# Mutations in an antibody Fv against UPF0102 protein M2299_003213

The target was UPF0102 protein M2299_003213, from Pseudomonadota.

Target sequence: MVAEHLQRGSAVETAAEQHLQQAGLQPRARNVRYRGGELDLVMDDAGTVVFVEVRYRARQDFGGGAASVDPRKCRRLIHAAQLYLQEHPAVANAPCRFDVVEATGEPPQLHWLRDAFRLDDC

Starting antibody Fv, each chain numbered sequentially from its first residue: VH: EVQLVQSGAEVKKPGASVKVSCKASGYTFTNYGISWVRQAPGQRLEWMGYIYPGDGKTKYNEKFTGRVTITRDTSASTAYMELSSLRSEDTAVYYCARGLGNPQLARLGAFAYWGQGTLVTVSS VL: DIQMTQSPSSLSASVGDRVTITCRASQDIDFELNWYQQKPGKAPKLLLYYSDYLQSGVPSRFSGSGSGTDYTLTISSLQPEDFATYFCQQYLKRPFTFGGGTKVEIK

Structure prediction before any mutation:
């Protein structure tokens, strides 16, 4: 049970990365961890650094939709992104954005929300 | 090197207005928000508001509603703070400050870069 | 508005002492707290952000800790250049608010 849950989460992240690559984004990093936050996927979109949150929901019929705003999670994502850019000087001043990929059901169906977080949403 | 250089000290009478400038250099001006923060003698620092120079959007501390206006001139890489209806309590050093990090991270009350400060004295 | 309360308002210490300064917020600020140093006639200098991350160029003798409403700045071994006023600031919610400051004087 625990192994299956972890394997499903990893498989969903891989599917999300592939989906974004098919749209022309290039991978930079995956599962980047800091004290106070973590980043699921980091992608490059023509010079823009894209931080991607991957979410999975097993049940599509209890709702879906745009990324729900969890202010604490949003602030932790912004914090982790700041640290990532500080560690990568070549892109420290590059444009960036936050996207969400939601996966629902089995097999998972992906919904990509471009530019899903703004400063004021946190 | 990031630098914020402010206009010089001013002496004003009650009821007048003051406009303080903050010229930025060493970075892309339109990518980062600029805040204005003041410090009256012996008092704590007080955030007045910010502007995002790229789109000109502002947010203000409601304490100053109706009296503070923050603007910018992108061609001059300069932000401005204008405070109207001056009172003696407005005597303070006024600072401009830039946040830490990338523009999308500029939810930023982490003021990493500061101007040298501008003393505004309001006296009869 | 989120009120920030610092203590002590002043302290005296000797070179080499360990100094602690506390900051309390009127509500949970979820680590969104900065520490600044200010010397007379100078602009503030950012020391720490997100409660405990060192700003570039700040000596490692400065450290932060805390959570929720209660945060601490520690100077592990006070140096002559460290006498100044220190203050905290929250950035969880606008307006961003500052503590009243702690003046550190060297004996």
């Amino acid at each position: 049970m625990v192994a299956e849950h972890l394997q499903r989460g990893s498989a969903v992240e891989t599917a999300a990365e592939q989906h974004l690559q098919q749209a022309g984004l290039q991978p930079r990093a995956r599962n980047v961890r800091y004290r106070g936050g973590e980043l699921d996927l980091v992608m490059d979109d023509a010079g823009t650094v894209v931080f991607v949150e991957v979410r999975y929901r097993a049940r599509q019929d209890f709702g879906g939709g745009a990324a729900s705003v969890d202010p604490r999670k949003c602030r932790r994502l912004i914090h982790a992104a700041q640290l990532y850019l500080q560690e990568h000087p070549a892109v420290a001043n590059a444009p960036c954005r936050f996207d969400v990929v939601e996966a629902t059901g089995e097999p998972p169906q992906l919904h990509w929300l471009r530019d899903a977080f703004r400063l004021d949403d946190c | 090197e990031v630098q914020l250089v402010q206009s010089g000290a001013e002496v004003k009478k009650p009821g007048a207005s003051v406009k303080v400038s903050c010229k930025a250099s060493g970075y892309t001006f339109t990518n980062y928000g600029i805040s204005w923060v003041r410090q009256a003698p012996g008092q704590r620092l007080e955030w007045m508001g910010y502007i995002y120079p790229g789109d000109g959007k502002t947010k203000y501390n409601e304490k100053f509603t109706g009296r503070v206006t923050i603007t910018r001139d992108t061609s001059a890489s300069t932000a401005y703070m204008e405070l109207s209806s001056l009172r003696s309590e407005d005597t303070a050093v006024y600072y401009c400050a830039r946040g830490l990090g990338n523009p999308q991270l500029a939810r930023l009350g982490a003021f990493a870069y500061w101007g040298q400060g501008t003393l505004v004295t309001v006296s009869s | 508005d989120i009120q920030m309360t610092q203590s002590p308002s002043s302290l005296s210490a000797s070179v080499g002492d360990r100094v602690t300064i506390t900051c309390r917020a009127s509500q949970d600020i979820d680590f969104e707290l900065n520490w600044y140093q200010q010397k007379p006639g100078k602009a503030p200098k950012l020391l720490l952000y997100y409660s405990d991350y060192l700003q570039s160029g700040v000596p490692s003798r400065f450290s932060g800790s805390g959570s929720g409403t209660d945060y601490t700045l520690t100077i592990s071994s006070l140096q002559p250049e460290d006498f100044a006023t220190y203050f905290c600031q929250q950035y969880l919610k606008r307006p961003f608010t500052f503590g009243g400051g702690t003046k550190v004087e060297i004996k």

All structures and outcomes described here were computed, not measured, so real binding could differ from what the models predicted.

## CDR-H3 and the light-chain loops

The first design carried heavy Asn102→Arg/light Tyr50→Arg, and with both mutations made, binding was predicted to be practically untouched relative to the reference, which was then the starting design. In CDR-H3, heavy Asn102 had packed on target Leu85 and used its side chain to hydrogen-bond the backbone of target Ala94. Arg102 kept both contacts and added packing on Asn93 and a bond to the backbone of Ala92. In CDR-L2, light Tyr50 had packed on target Gly36 and His79; Arg50 kept only His79 and lay near the like-charged target Arg76. Heavy Tyr32 and Gln104 lost their hydrogen bonds to target Asn93 and the Cys96 backbone, and light Glu32 its salt bridge with Arg75. Gains and losses may have offset one another, but the pair cannot be separated. The reference stayed as it was.

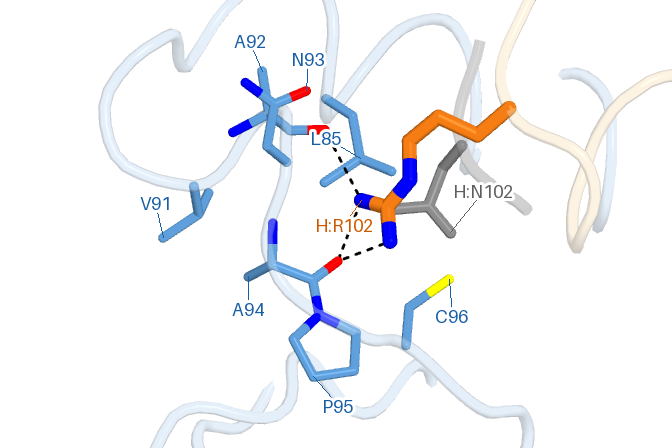
Close-up of heavy Asn102→Arg, with the old side chain in gray, the new one in orange and the target's residues, including Leu85, Asn93 and Ala94, in blue. In every panel, a dashed line is a polar contact in that particular model; the discussion ignores those that don't recur across predictions.

The next design carried light Phe31→Tyr in CDR-L1. Once this mutation was made, the predicted interaction with the target was preserved much as in the reference, which was retained. Phe31 had only grazed target Arg76, whereas Tyr31 packed on target Arg35. Both side chains are aromatic and similar in size, which probably explains the small effect.

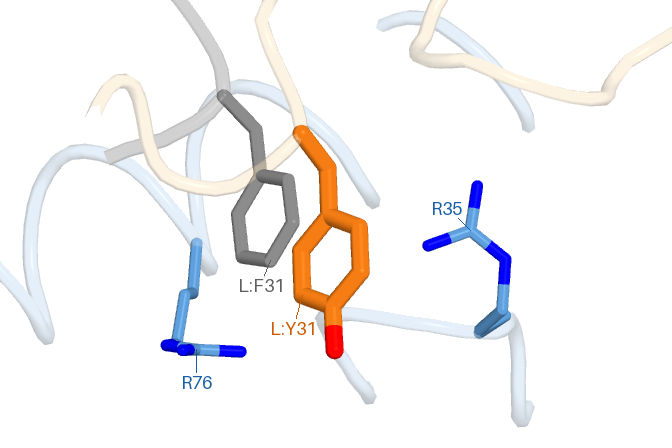
Close-up of light Phe31→Tyr with target Arg35 and Arg76.

## The middle of CDR-H3

Swapping in heavy Gln104→Met was predicted to leave the antibody an equally good binder of the target, and the reference was again unchanged. The side chain of Gln104 had hydrogen-bonded the backbone of target Cys96. Met104 gave up that bond and packed on Cys96 instead. One polar contact was thus exchanged for one nonpolar contact at the same target residue, which may be why the two designs came out level.

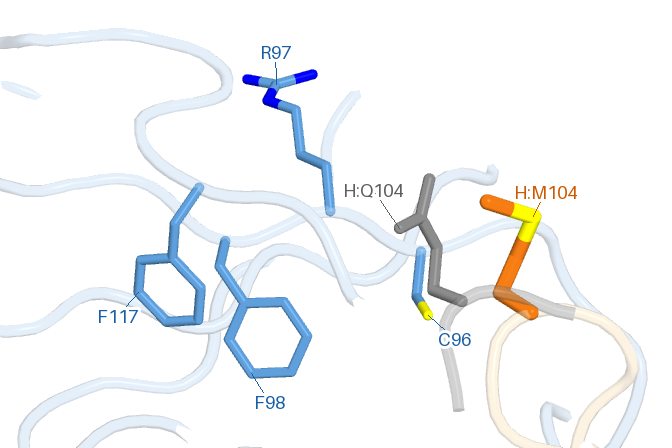
Close-up of heavy Gln104→Met with target Cys96, Arg97, Phe98 and Phe117.

Heavy Gln104→Phe/heavy Leu108→Gly followed, and with both mutations made, binding was predicted to be clearly improved. Phe104 no longer bonded to the Cys96 backbone but packed on target Ala94 and Pro95, while residue 108 had no steady target contact as either leucine or glycine. Nearby, the backbone of heavy Asn102 gained a hydrogen bond to target Gln82, and heavy Pro103 packed on target Asn93. The large aromatic ring against small nonpolar residues is a plausible source of the gain, although a contribution from Gly108 cannot be excluded. This design became the new reference, with both mutations carried forward.

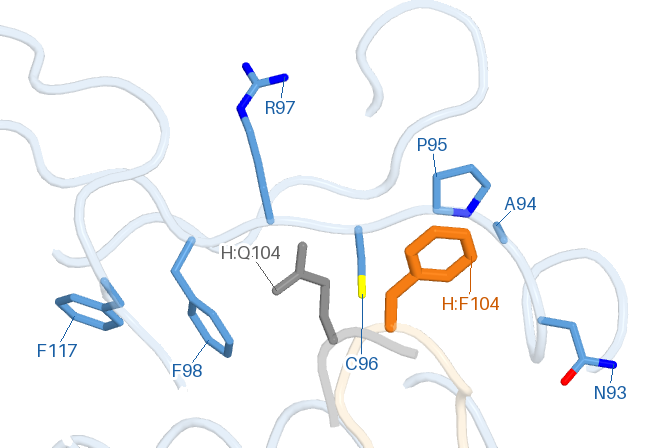
Close-up of heavy Gln104→Phe with target Ala94, Pro95 and Cys96 among the residues drawn.

Heavy Ala106→Trp was then added. Once it was made, the predicted interaction with the target was clearly strengthened. The contacts do not show why: Ala106 had only brushed target Gln82, and Trp106 did no more. The salt bridge between light Glu32 and target Arg75 was even lost. Trp106 was carried forward, and this design became the reference.

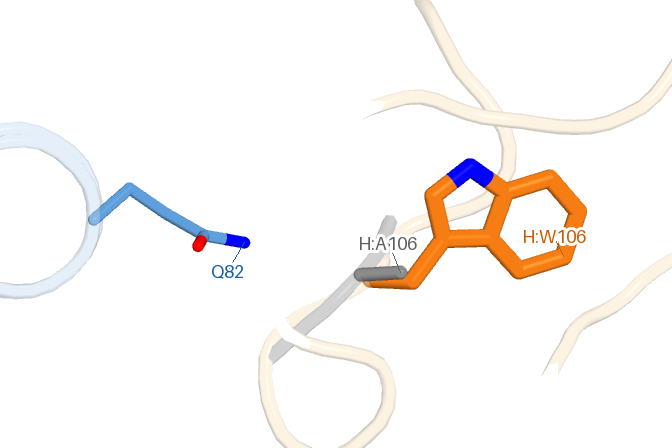
Close-up of heavy Ala106→Trp with target Gln82.

## CDR-L1 beside target Arg75

Swapping in light Glu32→Phe was predicted to leave the antibody a far weaker binder of the target, so the reference was kept. Glu32 had made only faint contact with target Arg75, while Phe32 packed on it and light Phe31 came to pack on Arg35. Elsewhere, heavy Pro103 lost its packing on Asn93, heavy Arg107 on Ile78 and light Tyr53 on Arg35. The mutation also removed a negative charge beside a positively charged target residue, which probably contributed to the large predicted loss.

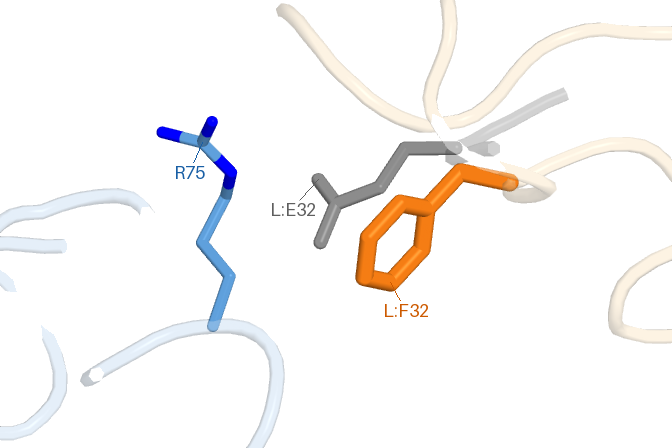
Close-up of light Glu32→Phe with target Arg75.

## CDR-H3 at residues 103 and 102

With heavy Pro103→Val made, binding was predicted to be clearly improved. Pro103 had packed on target Asn93, but Val103 made no steady contact with the target. The one gain listed elsewhere was a hydrogen bond from the backbone of light Asp52 to target Arg35. Direct contacts at residue 103 therefore do not account for the improvement, and its cause remains open. Val103 was carried forward in a new reference, which now held Val103, Phe104, Trp106 and Gly108 in the heavy chain.

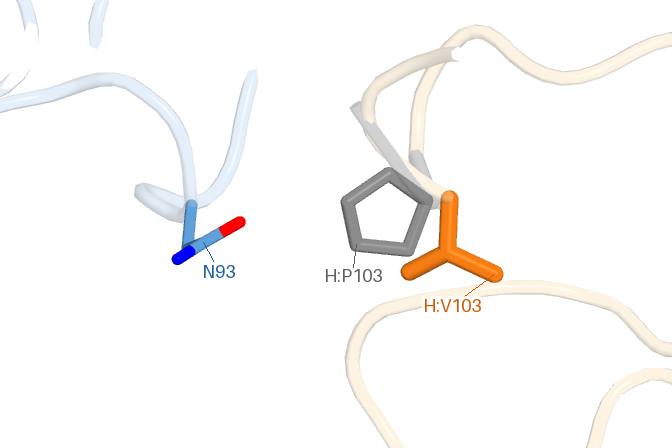
Close-up of heavy Pro103→Val with target Asn93.

Once heavy Asn102→Thr was made, the predicted interaction with the target was undermined, and the reference stood. Asn102 had packed on target Leu85, bonded through its side chain to the backbones of Ala92 and Ala94, and bonded through its own backbone to Gln82. Thr102 kept only the bond to Ala94, on which it also packed. Heavy Phe104 lost Pro95, and heavy Leu105 lost Gln82 and Phe98. New polar contacts, from heavy Asn31 to the Asn93 backbone and from light Glu32 to Arg75, did not compensate. Threonine is smaller than asparagine and lacks its amide, which may be why it held fewer of these contacts.

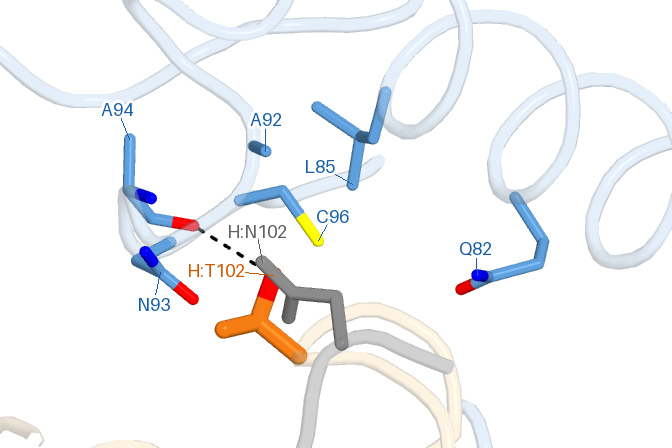
Close-up of heavy Asn102→Thr with target Gln82, Leu85, Ala92 and Ala94 among the residues drawn.

## The light-chain framework at residue 49

Swapping in light Tyr49→Val was predicted to leave the antibody a weaker binder of the target, and the mutation was not kept. Tyr49 had hydrogen-bonded target Gln86; Val49 made no steady target contact. The backbone bond from light Asp52 to Arg35 was also lost, while light Glu32 regained its salt bridge with Arg75. Valine's side chain cannot form a hydrogen bond, so the missing contact with Gln86 is a likely part of the explanation.

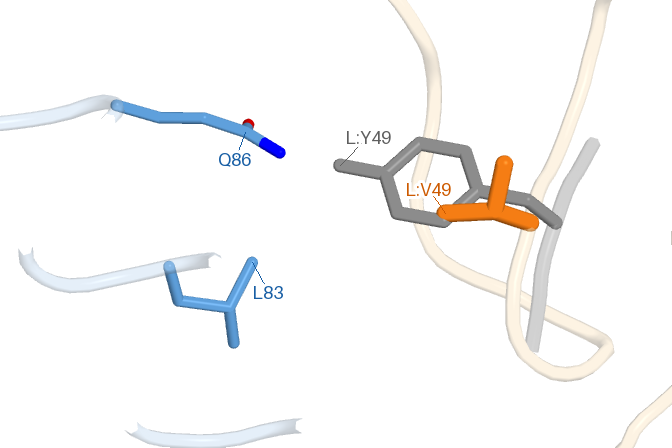
Close-up of light Tyr49→Val with target Leu83 and Gln86.

## CDR-H3 from residue 102 to 107

With heavy Asn102→Phe/heavy Phe104→Trp made, binding was predicted to be severely compromised, and the reference was unchanged. Phe102 packed on target Ala92 and Asn93 but lost the contact with Leu85 and the hydrogen bonds to Gln82, Ala92 and Ala94. Trp104 kept Pro95 and exchanged Ala94 for Cys96. Heavy Tyr32 lost its bond to Asn93, whereas light Tyr50 gained contacts with Gly36 and light Glu32 its salt bridge with Arg75. Loss of the polar side chain at 102 may have mattered, but the two mutations were not tested apart.

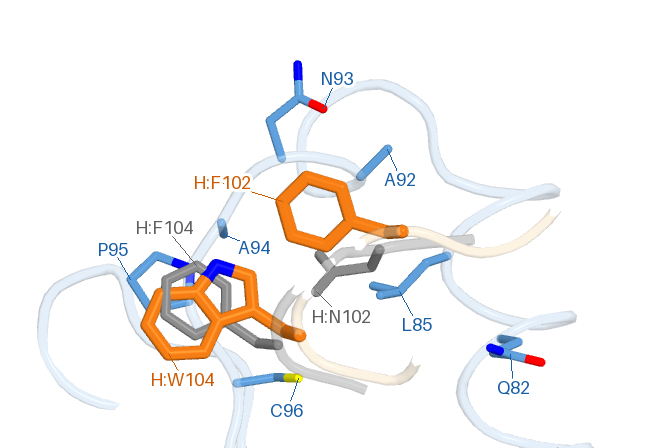
Close-up of heavy Asn102→Phe/heavy Phe104→Trp with target Leu85, Ala94, Pro95 and Cys96 among the residues drawn.

Once heavy Arg107→Phe was made, the predicted interaction with the target was badly undermined, leaving the reference in place. Arg107 had packed on target Arg75 and Ile78, while Phe107 packed on Leu119. Heavy Asn31 and Tyr32 gained contacts with Asn93, and light Phe31 with Arg35. Against these, light Asp30 lost its salt bridge with Arg75, light Tyr49 its bond to Gln86 and light Asp52 its backbone bond to Arg35. Removing a positive charge near Arg75 might have been expected to help, so charge alone does not explain the result; the lost light-chain contacts may be part of it.

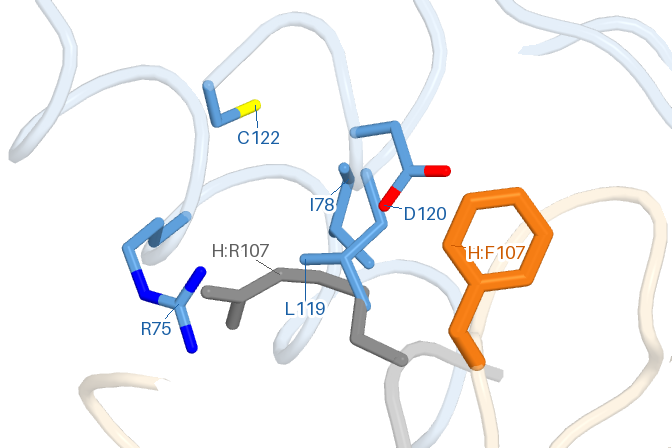
Close-up of heavy Arg107→Phe with target Arg75, Ile78 and Leu119 among the residues drawn.

Swapping in heavy Asn102→Ile was predicted to leave the antibody a far weaker binder of the target, and Asn102 was retained. Ile102 still packed on target Leu85 and added Cys96, but the hydrogen bonds to Gln82 and to the backbones of Ala92 and Ala94 were gone. Light Glu32 regained its salt bridge with Arg75, and light Tyr50 packed on Gly36. Isoleucine has no polar group in its side chain, so it could not replace the bonds made by that of asparagine, a probable reason for the loss.

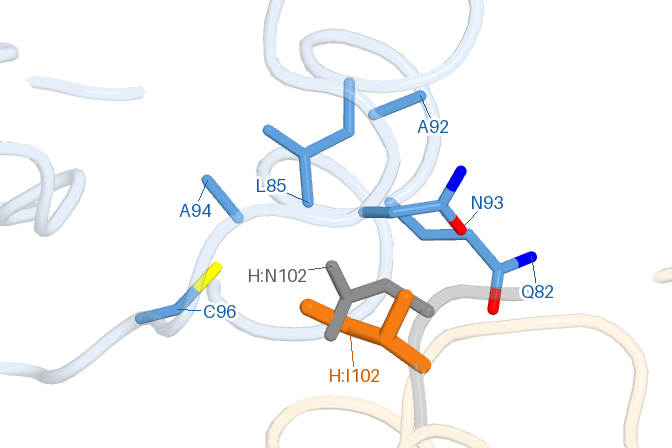
Close-up of heavy Asn102→Ile with target Gln82, Leu85, Ala92 and Ala94 among the residues drawn.

## CDR-L1 and CDR-H1

With light Phe31→Ile made, binding was predicted to be compromised, and the reference was kept. Phe31 had only skimmed target Arg76, and Ile31 made no steady target contact. Light Glu32 again formed its salt bridge with Arg75, without rescuing the design. Tyrosine had been tolerated here in the earlier background, so the loss of an aromatic ring is a reasonable, though tentative, explanation.

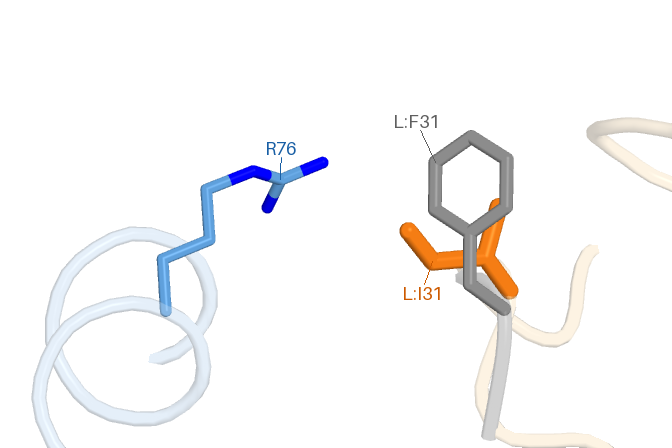
Close-up of light Phe31→Ile with target Arg76.

Once heavy Asn31→Tyr/heavy Leu105→Tyr was made, the predicted interaction with the target was severely undermined, and neither mutation was kept. Asn31 had packed on target Asn93, which Tyr31 merely grazed. Leu105 had packed on Ala81, Gln82, Cys96 and Phe98 and bonded through its backbone to Gln82; Tyr105 only touched Leu119 lightly. Heavy Asn102 also lost its bond to the Ala92 backbone. Tyrosine is larger and more polar than leucine, which may have suited this largely nonpolar contact poorly, but the pair leaves each mutation's share unknown.

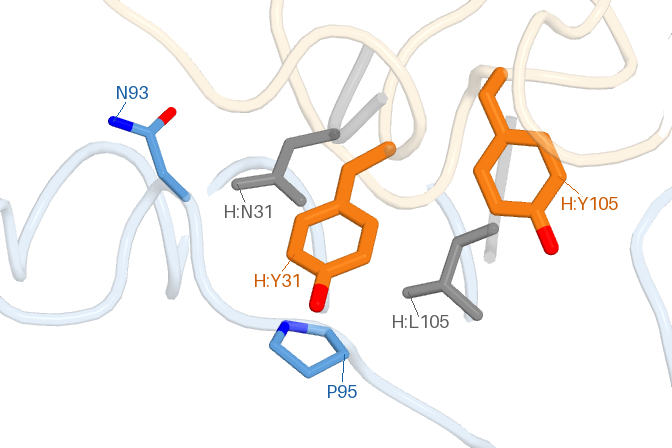
Close-up of heavy Asn31→Tyr/heavy Leu105→Tyr, the old binder laid onto the new pose, with target Asn93 and Pro95.

## The final design

The best design was therefore the last reference, the starting Fv with heavy Pro103→Val, Gln104→Phe, Ala106→Trp and Leu108→Gly. It was predicted to bind far better than the starting design, and its modelled interface was confident.

Final sequence: VH: EVQLVQSGAEVKKPGASVKVSCKASGYTFTNYGISWVRQAPGQRLEWMGYIYPGDGKTKYNEKFTGRVTITRDTSASTAYMELSSLRSEDTAVYYCARGLGNVFLWRGGAFAYWGQGTLVTVSS VL: DIQMTQSPSSLSASVGDRVTITCRASQDIDFELNWYQQKPGKAPKLLLYYSDYLQSGVPSRFSGSGSGTDYTLTISSLQPEDFATYFCQQYLKRPFTFGGGTKVEIK

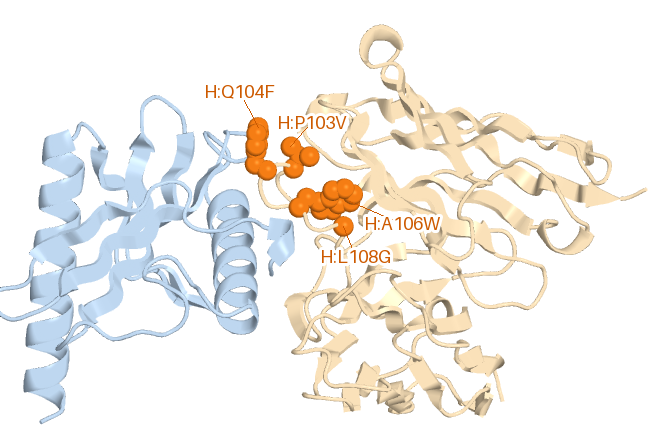
The whole final complex, with the target in pale blue, the binder in pale orange and the side chains that differ from the start as orange spheres.

## What this target wants from a binder

The predictions favored a CDR-H3 that combined polar and nonpolar contacts. At heavy 102, asparagine served best in the later background, reaching the backbones of target Ala92 and Ala94 while packing on Leu85. Threonine and isoleucine were predicted to be weaker, and phenylalanine failed alongside a second mutation. Arginine was tolerated only in the starting background, paired with light Tyr50→Arg. At heavy 104, phenylalanine against Ala94 and Pro95 looked favorable, though it arrived with Gly108; glutamine and methionine were level with each other. Leucine at 105 filled a mostly nonpolar contact, and its replacement by tyrosine, tested only together with Asn31→Tyr, is best avoided. Arg107 was also worth keeping. Val103 and Trp106 were predicted to help without clear contacts to explain it.

On the light chain, the predictions favored an aromatic residue at 31, the acidic Glu32 near Arg75, and Tyr49 for its bond to Gln86. The Glu32 salt bridge was nevertheless a poor guide by itself, since it reappeared in several weaker designs and was absent from the best. Light Asp30 and Asp52 formed salt bridges with target arginines, and Tyr53 packed on Arg35, His79 and Leu83. These contacts suit a positively charged surface with nonpolar patches, but none of the three positions was mutated, so their importance remains an inference.